Nanobody variants against a Desulfobacter glutaredoxin-like protein

A proline in a loop just past a helix is the landmark of this site on the Desulfobacter glutaredoxin-like protein. Nearby runs a strand flanked by charged residues.

Target: MCECIPKIYGLSTCSHCRATRKLFDKHNIKYDYIQVDDFQGDERNAVLNEIKILNPRCSFPTIKINKETVIVGNKENDIKKALGIIK

Starting nanobody: DVQLVESGGGLVQPGGSLRLSCAASGFTSSISREGWFRQAPGKEREFIGSILTSDGRVFYAVSEKGRFTISRDNSKNTLYLQMNSLRPEDTAVYYCAALEAVGGVLKWKYWGQGTLVTVSS

Computed backbone of the complex, before any changes:
């Protein structure tokens, strides 16, 4: 029963990650936010591995738009296009 | 142009093994991964795993239970999916796909037509 809403992986110290969240909030897009800093030990390693499956460089933000599209970085126009907000 | 053609599907008994092939052609430098997906009847298409074109590292879906192995023969430009200990719930159409990376946008853009795997006694 996956509703396939976007997932944003970020860090607490990452300004681009905050900018990405503001962009989603501005356009009323529901999303899950995963802050890697909130995890420790094996649990953090599991989250990092999940990110590496999507983005081998494991950089932030990593934005899983849907099953087929991942955007790396706060690429505002690319994010808007992928979300159907602009063409 | 990028073309992907799957083969090797068929009928197999529970507990059996099957190797799927994906012949690839026309890849550009923007193709960063190849991968396998499957779609069971009445279900959404699901990711199985992928291989990086740059160094051959393989990544499997978090839900993958270790029965499937992805490999590539670069001399034949062919991706493989080795499936072991097959169960009826593995019945699906299996798709090969290629991921295009342009800047920071990663998209599974190219798809084969699929090959049917039926696991039934």
């Amino acid at each position: 029963m996956c509703e396939c809403i976007p997932k944003i992986y970020g860090l607490s110290t990452c300004s681009h990650c905050r900018a990405t969240r503001k962009l989603f909030d501005k356009h009323n897009i529901k999303y899950d936010y995963i802050q890697v800093d909130d995890f420790q030990g094996d649990e953090r390693n599991a989250v990092l591995n999940e990110i590496k499956i999507l983005n081998p460089r494991c950089s932030f933000p990593t934005i899983k738009i849907n099953k087929e599209t991942v955007i790396v970085g706060n690429k505002e126009n690319d994010i808007k296009k992928a979300l159907g907000i602009i063409k | 142009d990028v073309q992907l053609v799957e083969s090797g599907g068929g009928l197999v008994q529970p507990g059996g093994s099957l190797r799927l092939s994906c012949a690839a052609s026309g890849f550009t430098s923007s193709i960063s991964r190849e991968g396998w997906f499957r779609q069971a009847p009445g279900k959404e298409r699901e990711f199985i795993g992928s291989i990086l074109t740059s160094d051959g590292r393989v990544f499997y879906a978090v839900s993958e239970k270790g029965r499937f192995t992805i490999s590539r023969d670069n001399s034949k430009n062919t991706l493989y999916l080795q499936m072991n200990s097959l169960r009826p719930e593995d019945t699906a159409v299996y798709y090969c796909a290629a991921l295009e990376a342009v800047g920071g946008v990663l998209k599974w853009k190219y798809w084969g037509q699929g090959t049917l795997v039926t696991v039934s006694s």

Numbering is sequential along each chain rather than by an antibody scheme. Initially, CDR1 and CDR2 cover target Ile53 and Pro56, CDR3 pairs with the target backbone from Glu68 to Val72, and framework Glu44 and Arg45 form salt bridges with target Lys67 and Glu68, respectively. All structures and outcomes here are computed predictions, untested by experiment. Each round mutates the working design, meaning the best nanobody so far.

Round 1. Glu34→Met + Leu52→Asp changes a CDR1 residue with no steady contact and a CDR2 leucine resting on target Pro56. Relative to the start, this is likely detrimental to binding. No reliable pose emerges, perhaps because a carboxylate is a poor partner for proline's nonpolar ring.

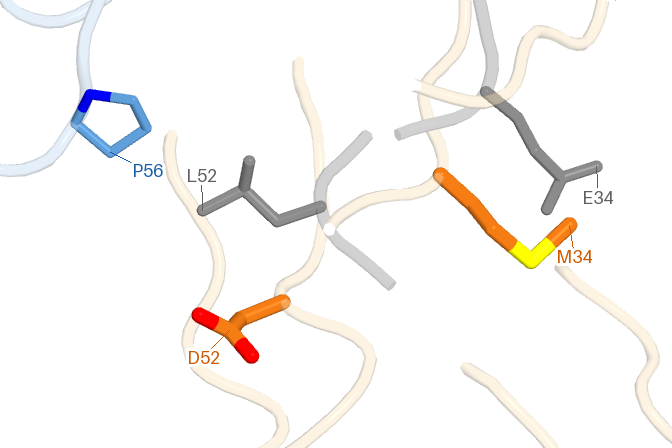
Leu52→Asp + Glu34→Met with target Pro56, showing old side chains in gray, new ones in orange and target residues in blue. The close-ups each come from a single predicted structure, whose polar contacts are dashed; the discussion ignores those that don't recur across predictions.

Round 2. Arg33→Gln + Gly56→Asp + Val105→Tyr spans all three CDRs. Arg33 hydrogen-bonds to target Ile53's backbone and touches Pro56, Gly56 has no steady partner, and Val105 meets target Asp78. With these applied, predicted binding goes down. Placement is uncertain; glutamine may fall short of the backbone.

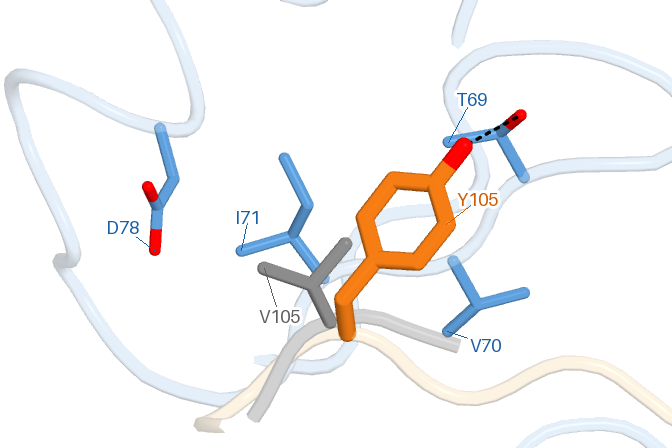
Val105→Tyr with target Thr69, Val70, Ile71 and Asp78.

Round 3. Phe59→Met + Gly104→Tyr + Trp108→Asn alters a CDR2 ring lying on target Lys52 and Ile53, plus CDR3 residues backbone-paired with target Val72 and Glu68. As modeled, it appears to impair binding. The complex is poorly defined, possibly from losing the original aromatic packing.

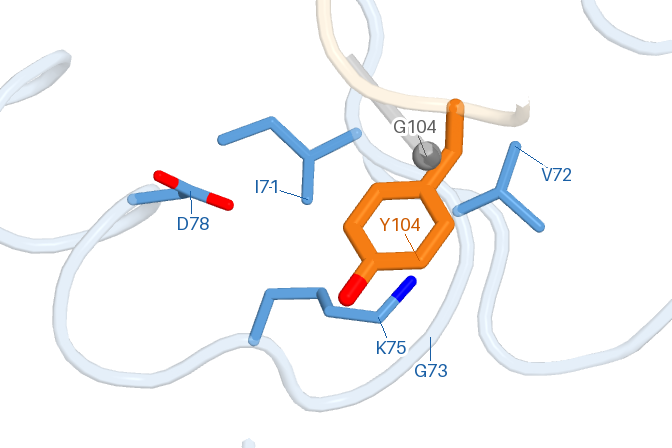
Gly104→Tyr laid onto the earlier pose, near target Val72 and Lys75.

Round 4. Gly104→Tyr + Val105→Trp + Leu106→Asp rewrites the CDR3 stretch contacting target Val70, Val72 and Asp78. It is likely harmful to binding. There is no dependable pose, though a charge where Leu106 meets the target valines is a plausible cost.

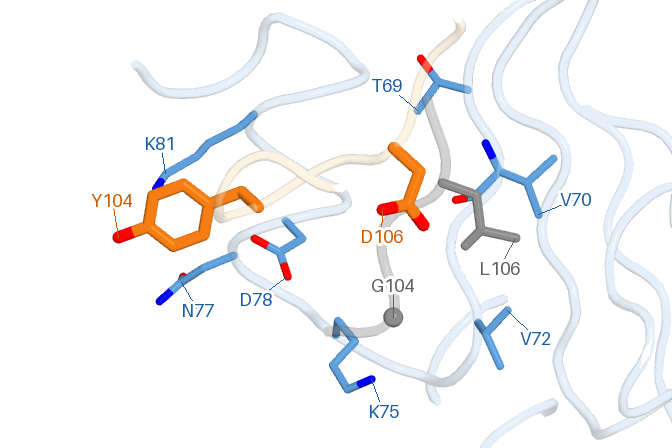
Gly104→Tyr + Leu106→Asp laid onto the earlier pose, near target Val70, Val72 and Lys75.

Round 5. Arg33→Met + Val105→Ala + Leu106→Val replaces side chains touching, respectively, target Ile53 and Pro56, Asp78, and Val70 and Val72. Binding is expected to fall. The model cannot settle on a placement. Methionine cannot donate arginine's hydrogen bond, and the shorter CDR3 side chains may leave gaps.

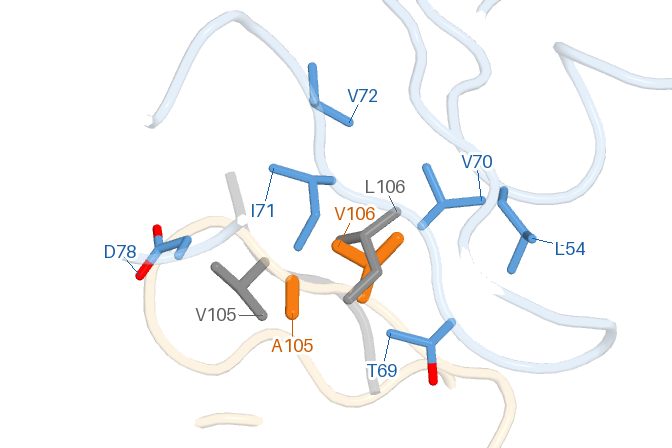
Leu106→Val + Val105→Ala with target Val70, Val72 and Asp78.

Round 6. Gly104→Val + Leu106→Val changes the residues backbone-bonded to target Val72 and Val70. Modeled binding weakens, leaving no convincing pose. Valine generally suits strands, so the trouble may lie in side-chain shape or reach.

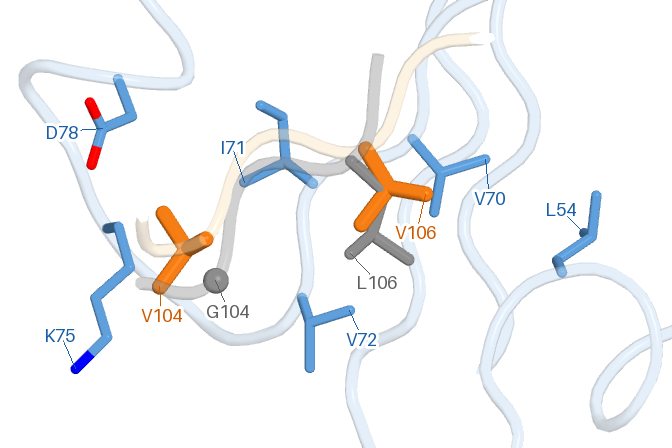
Leu106→Val + Gly104→Val with target Val70, Val72 and Lys75.

Round 7. Gly104→Tyr + Val105→Phe puts rings at the positions contacting target Val72 and Asp78. The pair is likely unfavorable for binding, so the start remains the working design. New contacts are uncertain. Phenylalanine may fit badly beside the target aspartate, but its effect isn't isolated.

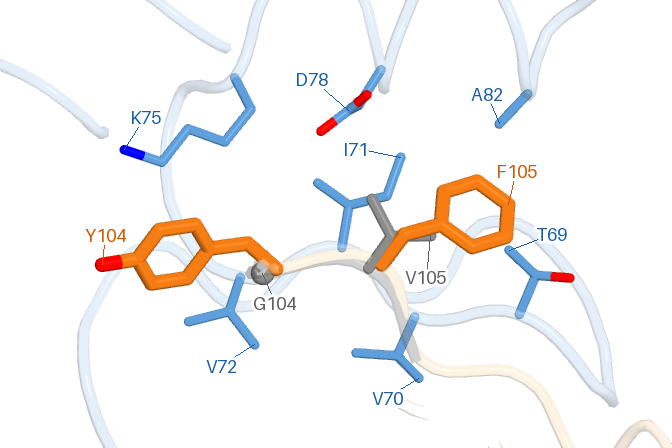
Gly104→Tyr + Val105→Phe with target Val72, Lys75 and Asp78.

Round 8. Arg33→Lys + Val102→Ile changes the arginine on target Ile53 and Pro56, and a CDR3 valine without steady contacts. Predicted binding rises sharply, and both mutations enter the working design. Lys33 keeps the hydrogen bond to target Ile53 but loses the proline contact, while Ile102 finds no steady partner. These contacts don't explain the gain.

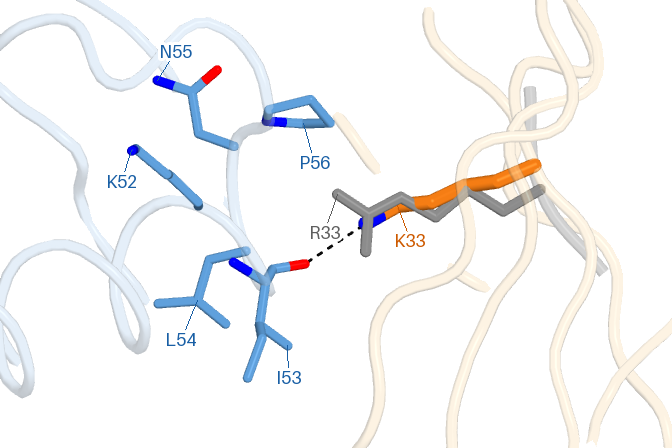
Arg33→Lys with target Ile53, Leu54 and Pro56.

Round 9. Phe59→His + Leu106→Phe + Trp108→Phe swaps side chains resting on target Ile53, the strand valines and Glu68, respectively. In the model, it greatly impairs binding. No clear pose forms, suggesting that size and shape matter beyond simply supplying a ring.

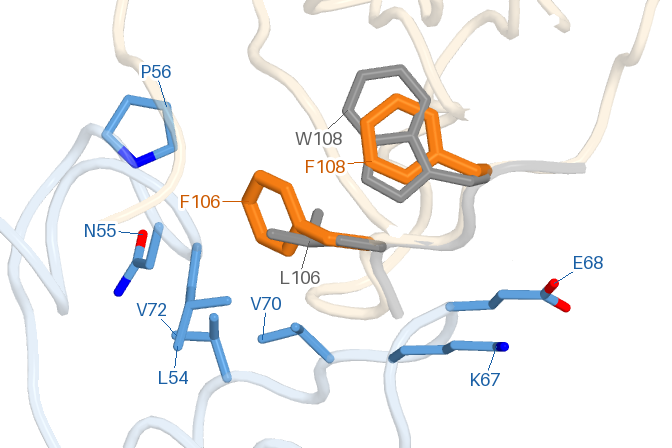
Leu106→Phe + Trp108→Phe with target Glu68, Val70 and Val72.

Round 10. Lys33→Arg + Leu52→Asp changes the donor to target Ile53's backbone and the leucine against target Pro56. This is likely very damaging to binding. Placement is unreliable, and charge beside the proline is again a suspect.

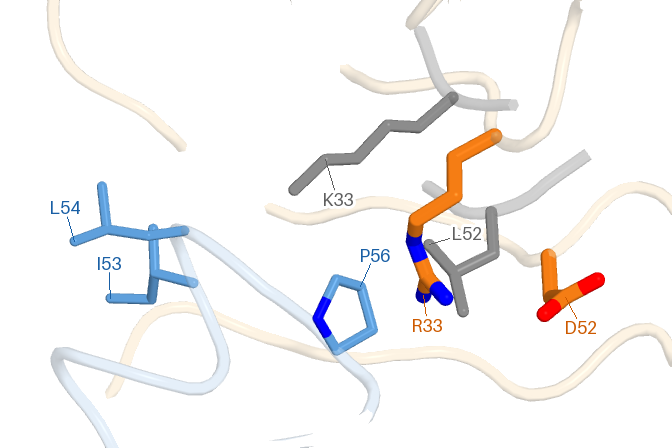
Lys33→Arg + Leu52→Asp with target Ile53, Leu54 and Pro56.

Round 11. Lys33→Arg + Glu34→Met + Leu52→Asp alters the same partners of target Ile53 and Pro56, along with Glu34, which lacks a steady contact. Expected binding drops steeply. The pose is unresolved, so methionine apparently cannot offset the other two mutations.

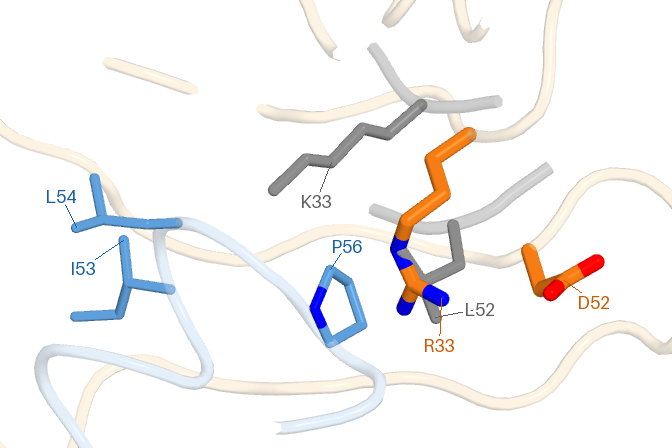
Lys33→Arg + Leu52→Asp beside target Ile53, Leu54 and Pro56.

Round 12. Gly104→Thr + Val105→Ile + Leu106→Gly revisits the segment along target Val70, Val72 and Asp78. Modeled binding is far weaker. The nanobody sits differently: Thr104 has no steady contact, Ile105 grazes target Gln40, and Gly106 brushes target Gln40 and Gly41. Trading leucine for flexible glycine may undo the strand pairing.

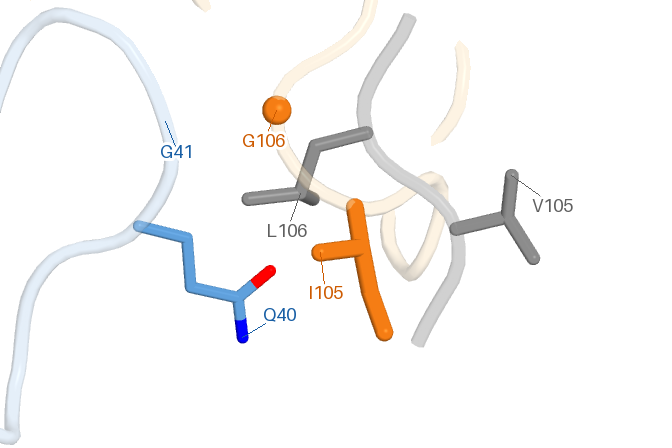
Leu106→Gly + Val105→Ile near target Gln40 and Gly41, with the old binder laid onto the new pose.

Round 13. Leu52→Asp + Gly104→Arg + Trp108→Arg places charges at positions touching target Pro56, Val72 and Glu68. It is likely highly detrimental to binding. No trustworthy pose results, possibly because the leucine and tryptophan packing is gone.

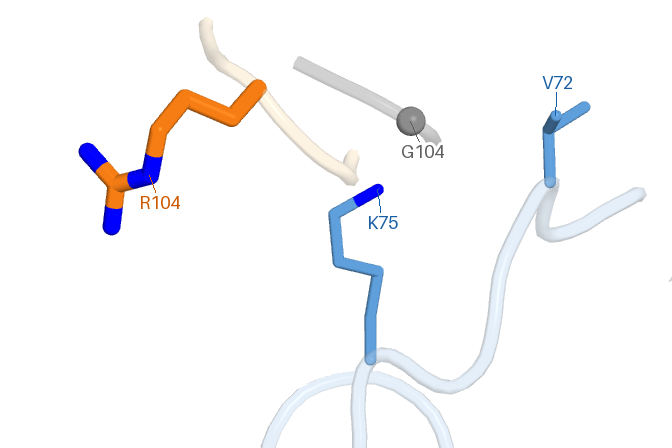
Gly104→Arg laid onto the earlier pose, near target Val72 and Lys75.

Round 14. Lys107→Tyr + Trp108→Lys changes a CDR3 lysine that skims target Glu68 and Thr69, and the tryptophan lying on that glutamate. Binding is predicted to fall sharply. Placement is doubtful; a complementary charge may be no substitute for the broad indole surface.

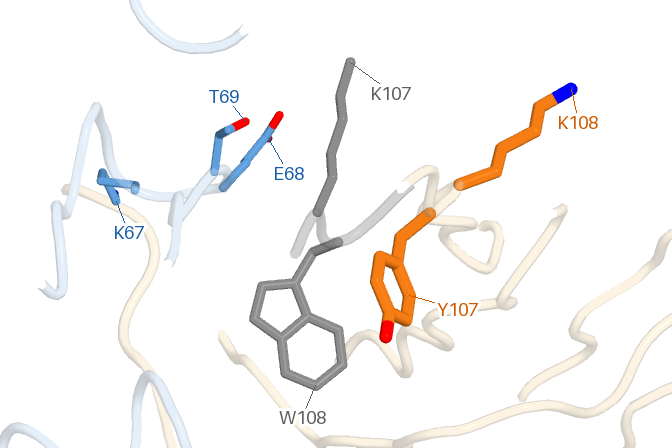
Lys107→Tyr + Trp108→Lys laid onto the earlier pose, near target Lys67, Glu68 and Thr69.

Round 15. Gly104→Glu + Trp108→Arg alters the backbone partners of target Val72 and Glu68. As modeled, it severely impairs binding. No firm pose appears despite opposite charges nearby on the target, again consistent with a need for tryptophan's packing.

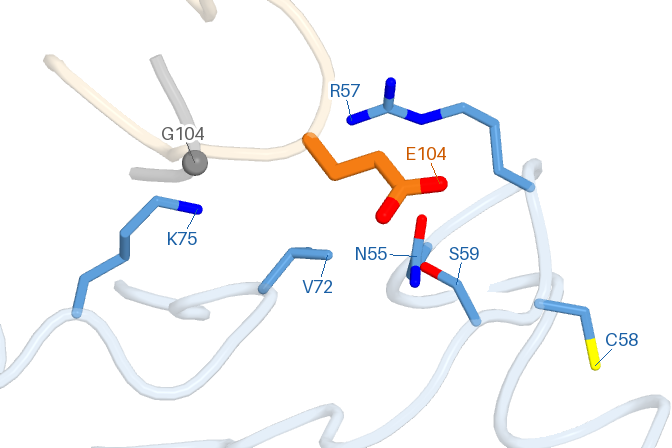
Gly104→Glu laid onto the earlier pose, near target Arg57, Val72 and Lys75.

Round 16. Phe59→Tyr + Lys107→Arg changes the ring on target Ile53 and the lysine lightly touching target Glu68 and Thr69. It is likely much worse for binding. With no reliable pose, contacts cannot explain why such conservative swaps cost so much.

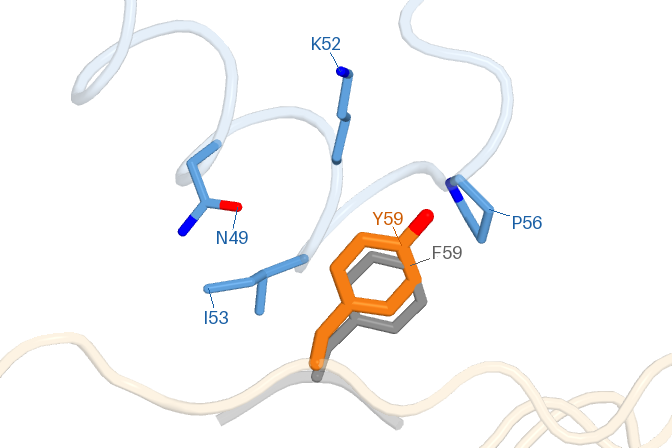
Phe59→Tyr with target Asn49, Lys52, Ile53 and Pro56.

Round 17. Lys33→Arg + Thr53→Leu + Gly104→Tyr changes the donor to target Ile53, a CDR2 threonine without steady contacts, and the glycine paired with target Val72. Predicted binding goes up, and all three join the working design. Arg33 hydrogen-bonds to the backbones of target Ile53 and Leu54 and rests on Pro56. Tyr104 keeps the backbone bond and lies against target Val72 and Lys75, while binder Leu53 has no steady partner. Elsewhere, binder Phe59 gains target Pro56 and Trp111 loses target Glu68. The added packing and hydrogen bonding may help, but no mutation earns sole credit: Arg33 and Tyr104 also occur in losing variants.

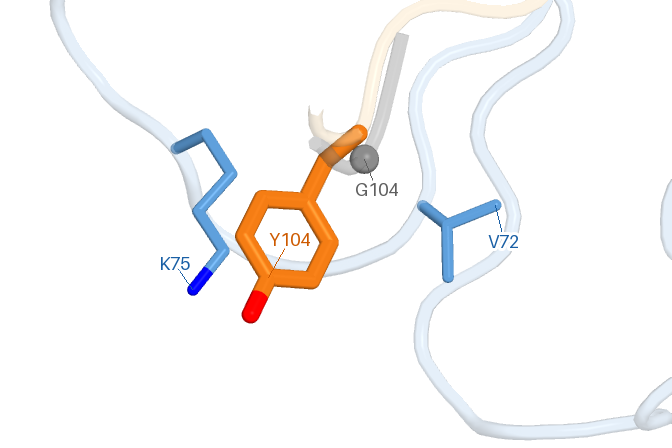
Gly104→Tyr with target Val72 and Lys75.

Round 18. Phe59→Tyr + Tyr104→Met + Leu106→Thr changes the ring on target Lys52 and Pro56, and the CDR3 pair covering target Val70, Val72 and Lys75. Modeled binding suffers greatly, with no clear pose. Smaller, polar threonine may cover the valines poorly, though the other mutations could contribute.

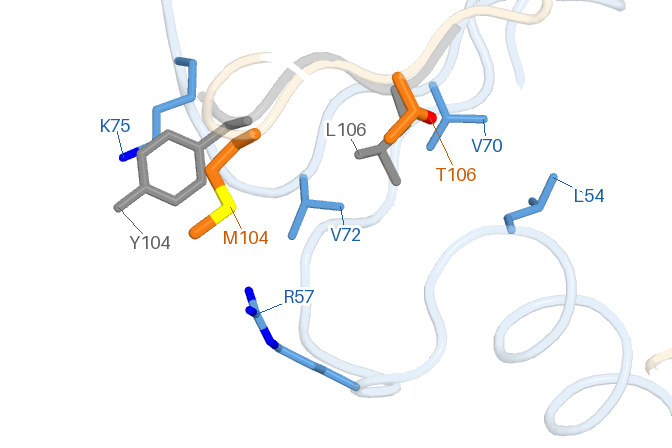
Tyr104→Met + Leu106→Thr with target Val70, Val72 and Lys75.

The best design comes from round 17 and is predicted to bind far better than the start. It carries Thr53→Leu + Val102→Ile + Gly104→Tyr, with position 33 back at arginine.

Final nanobody: DVQLVESGGGLVQPGGSLRLSCAASGFTSSISREGWFRQAPGKEREFIGSILLSDGRVFYAVSEKGRFTISRDNSKNTLYLQMNSLRPEDTAVYYCAALEAIGYVLKWKYWGQGTLVTVSS

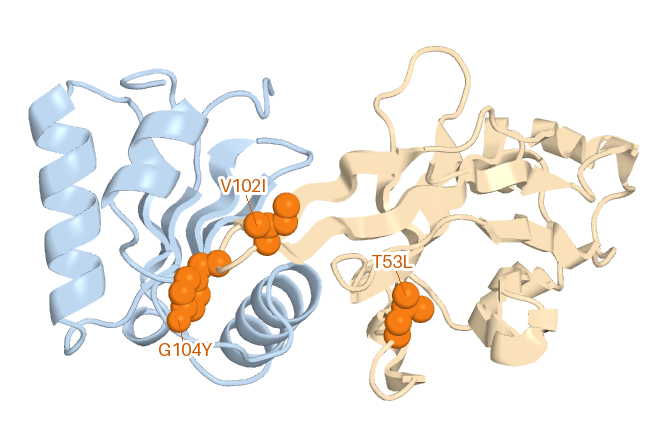
The final complex, with the target pale blue, the binder pale orange and side chains differing from the start as orange spheres.

The predictions favor a CDR3 whose positions 104, 106 and 108 pair with the backbone of target Val72, Val70 and Glu68. Its preferred side chains are leucine at 106 on the target valines, tryptophan at 108 on target Glu68, compact valine at 105 and, in the final combination, tyrosine at 104. Around target Ile53 and Pro56, they favor a long, basic hydrogen-bond donor at binder position 33 and phenylalanine at 59. The framework adds Phe47 on target Ile53, Val62 on target Asn49, and the Glu44 and Arg45 salt bridges.

They disfavor aspartate at binder position 52 and every tested replacement of Phe59, Val105, Leu106, Lys107 or Trp108. Those mutations always come in combinations, so individual blame is an inference, but the pattern argues against trading nonpolar packing for charge, even beside charged target residues.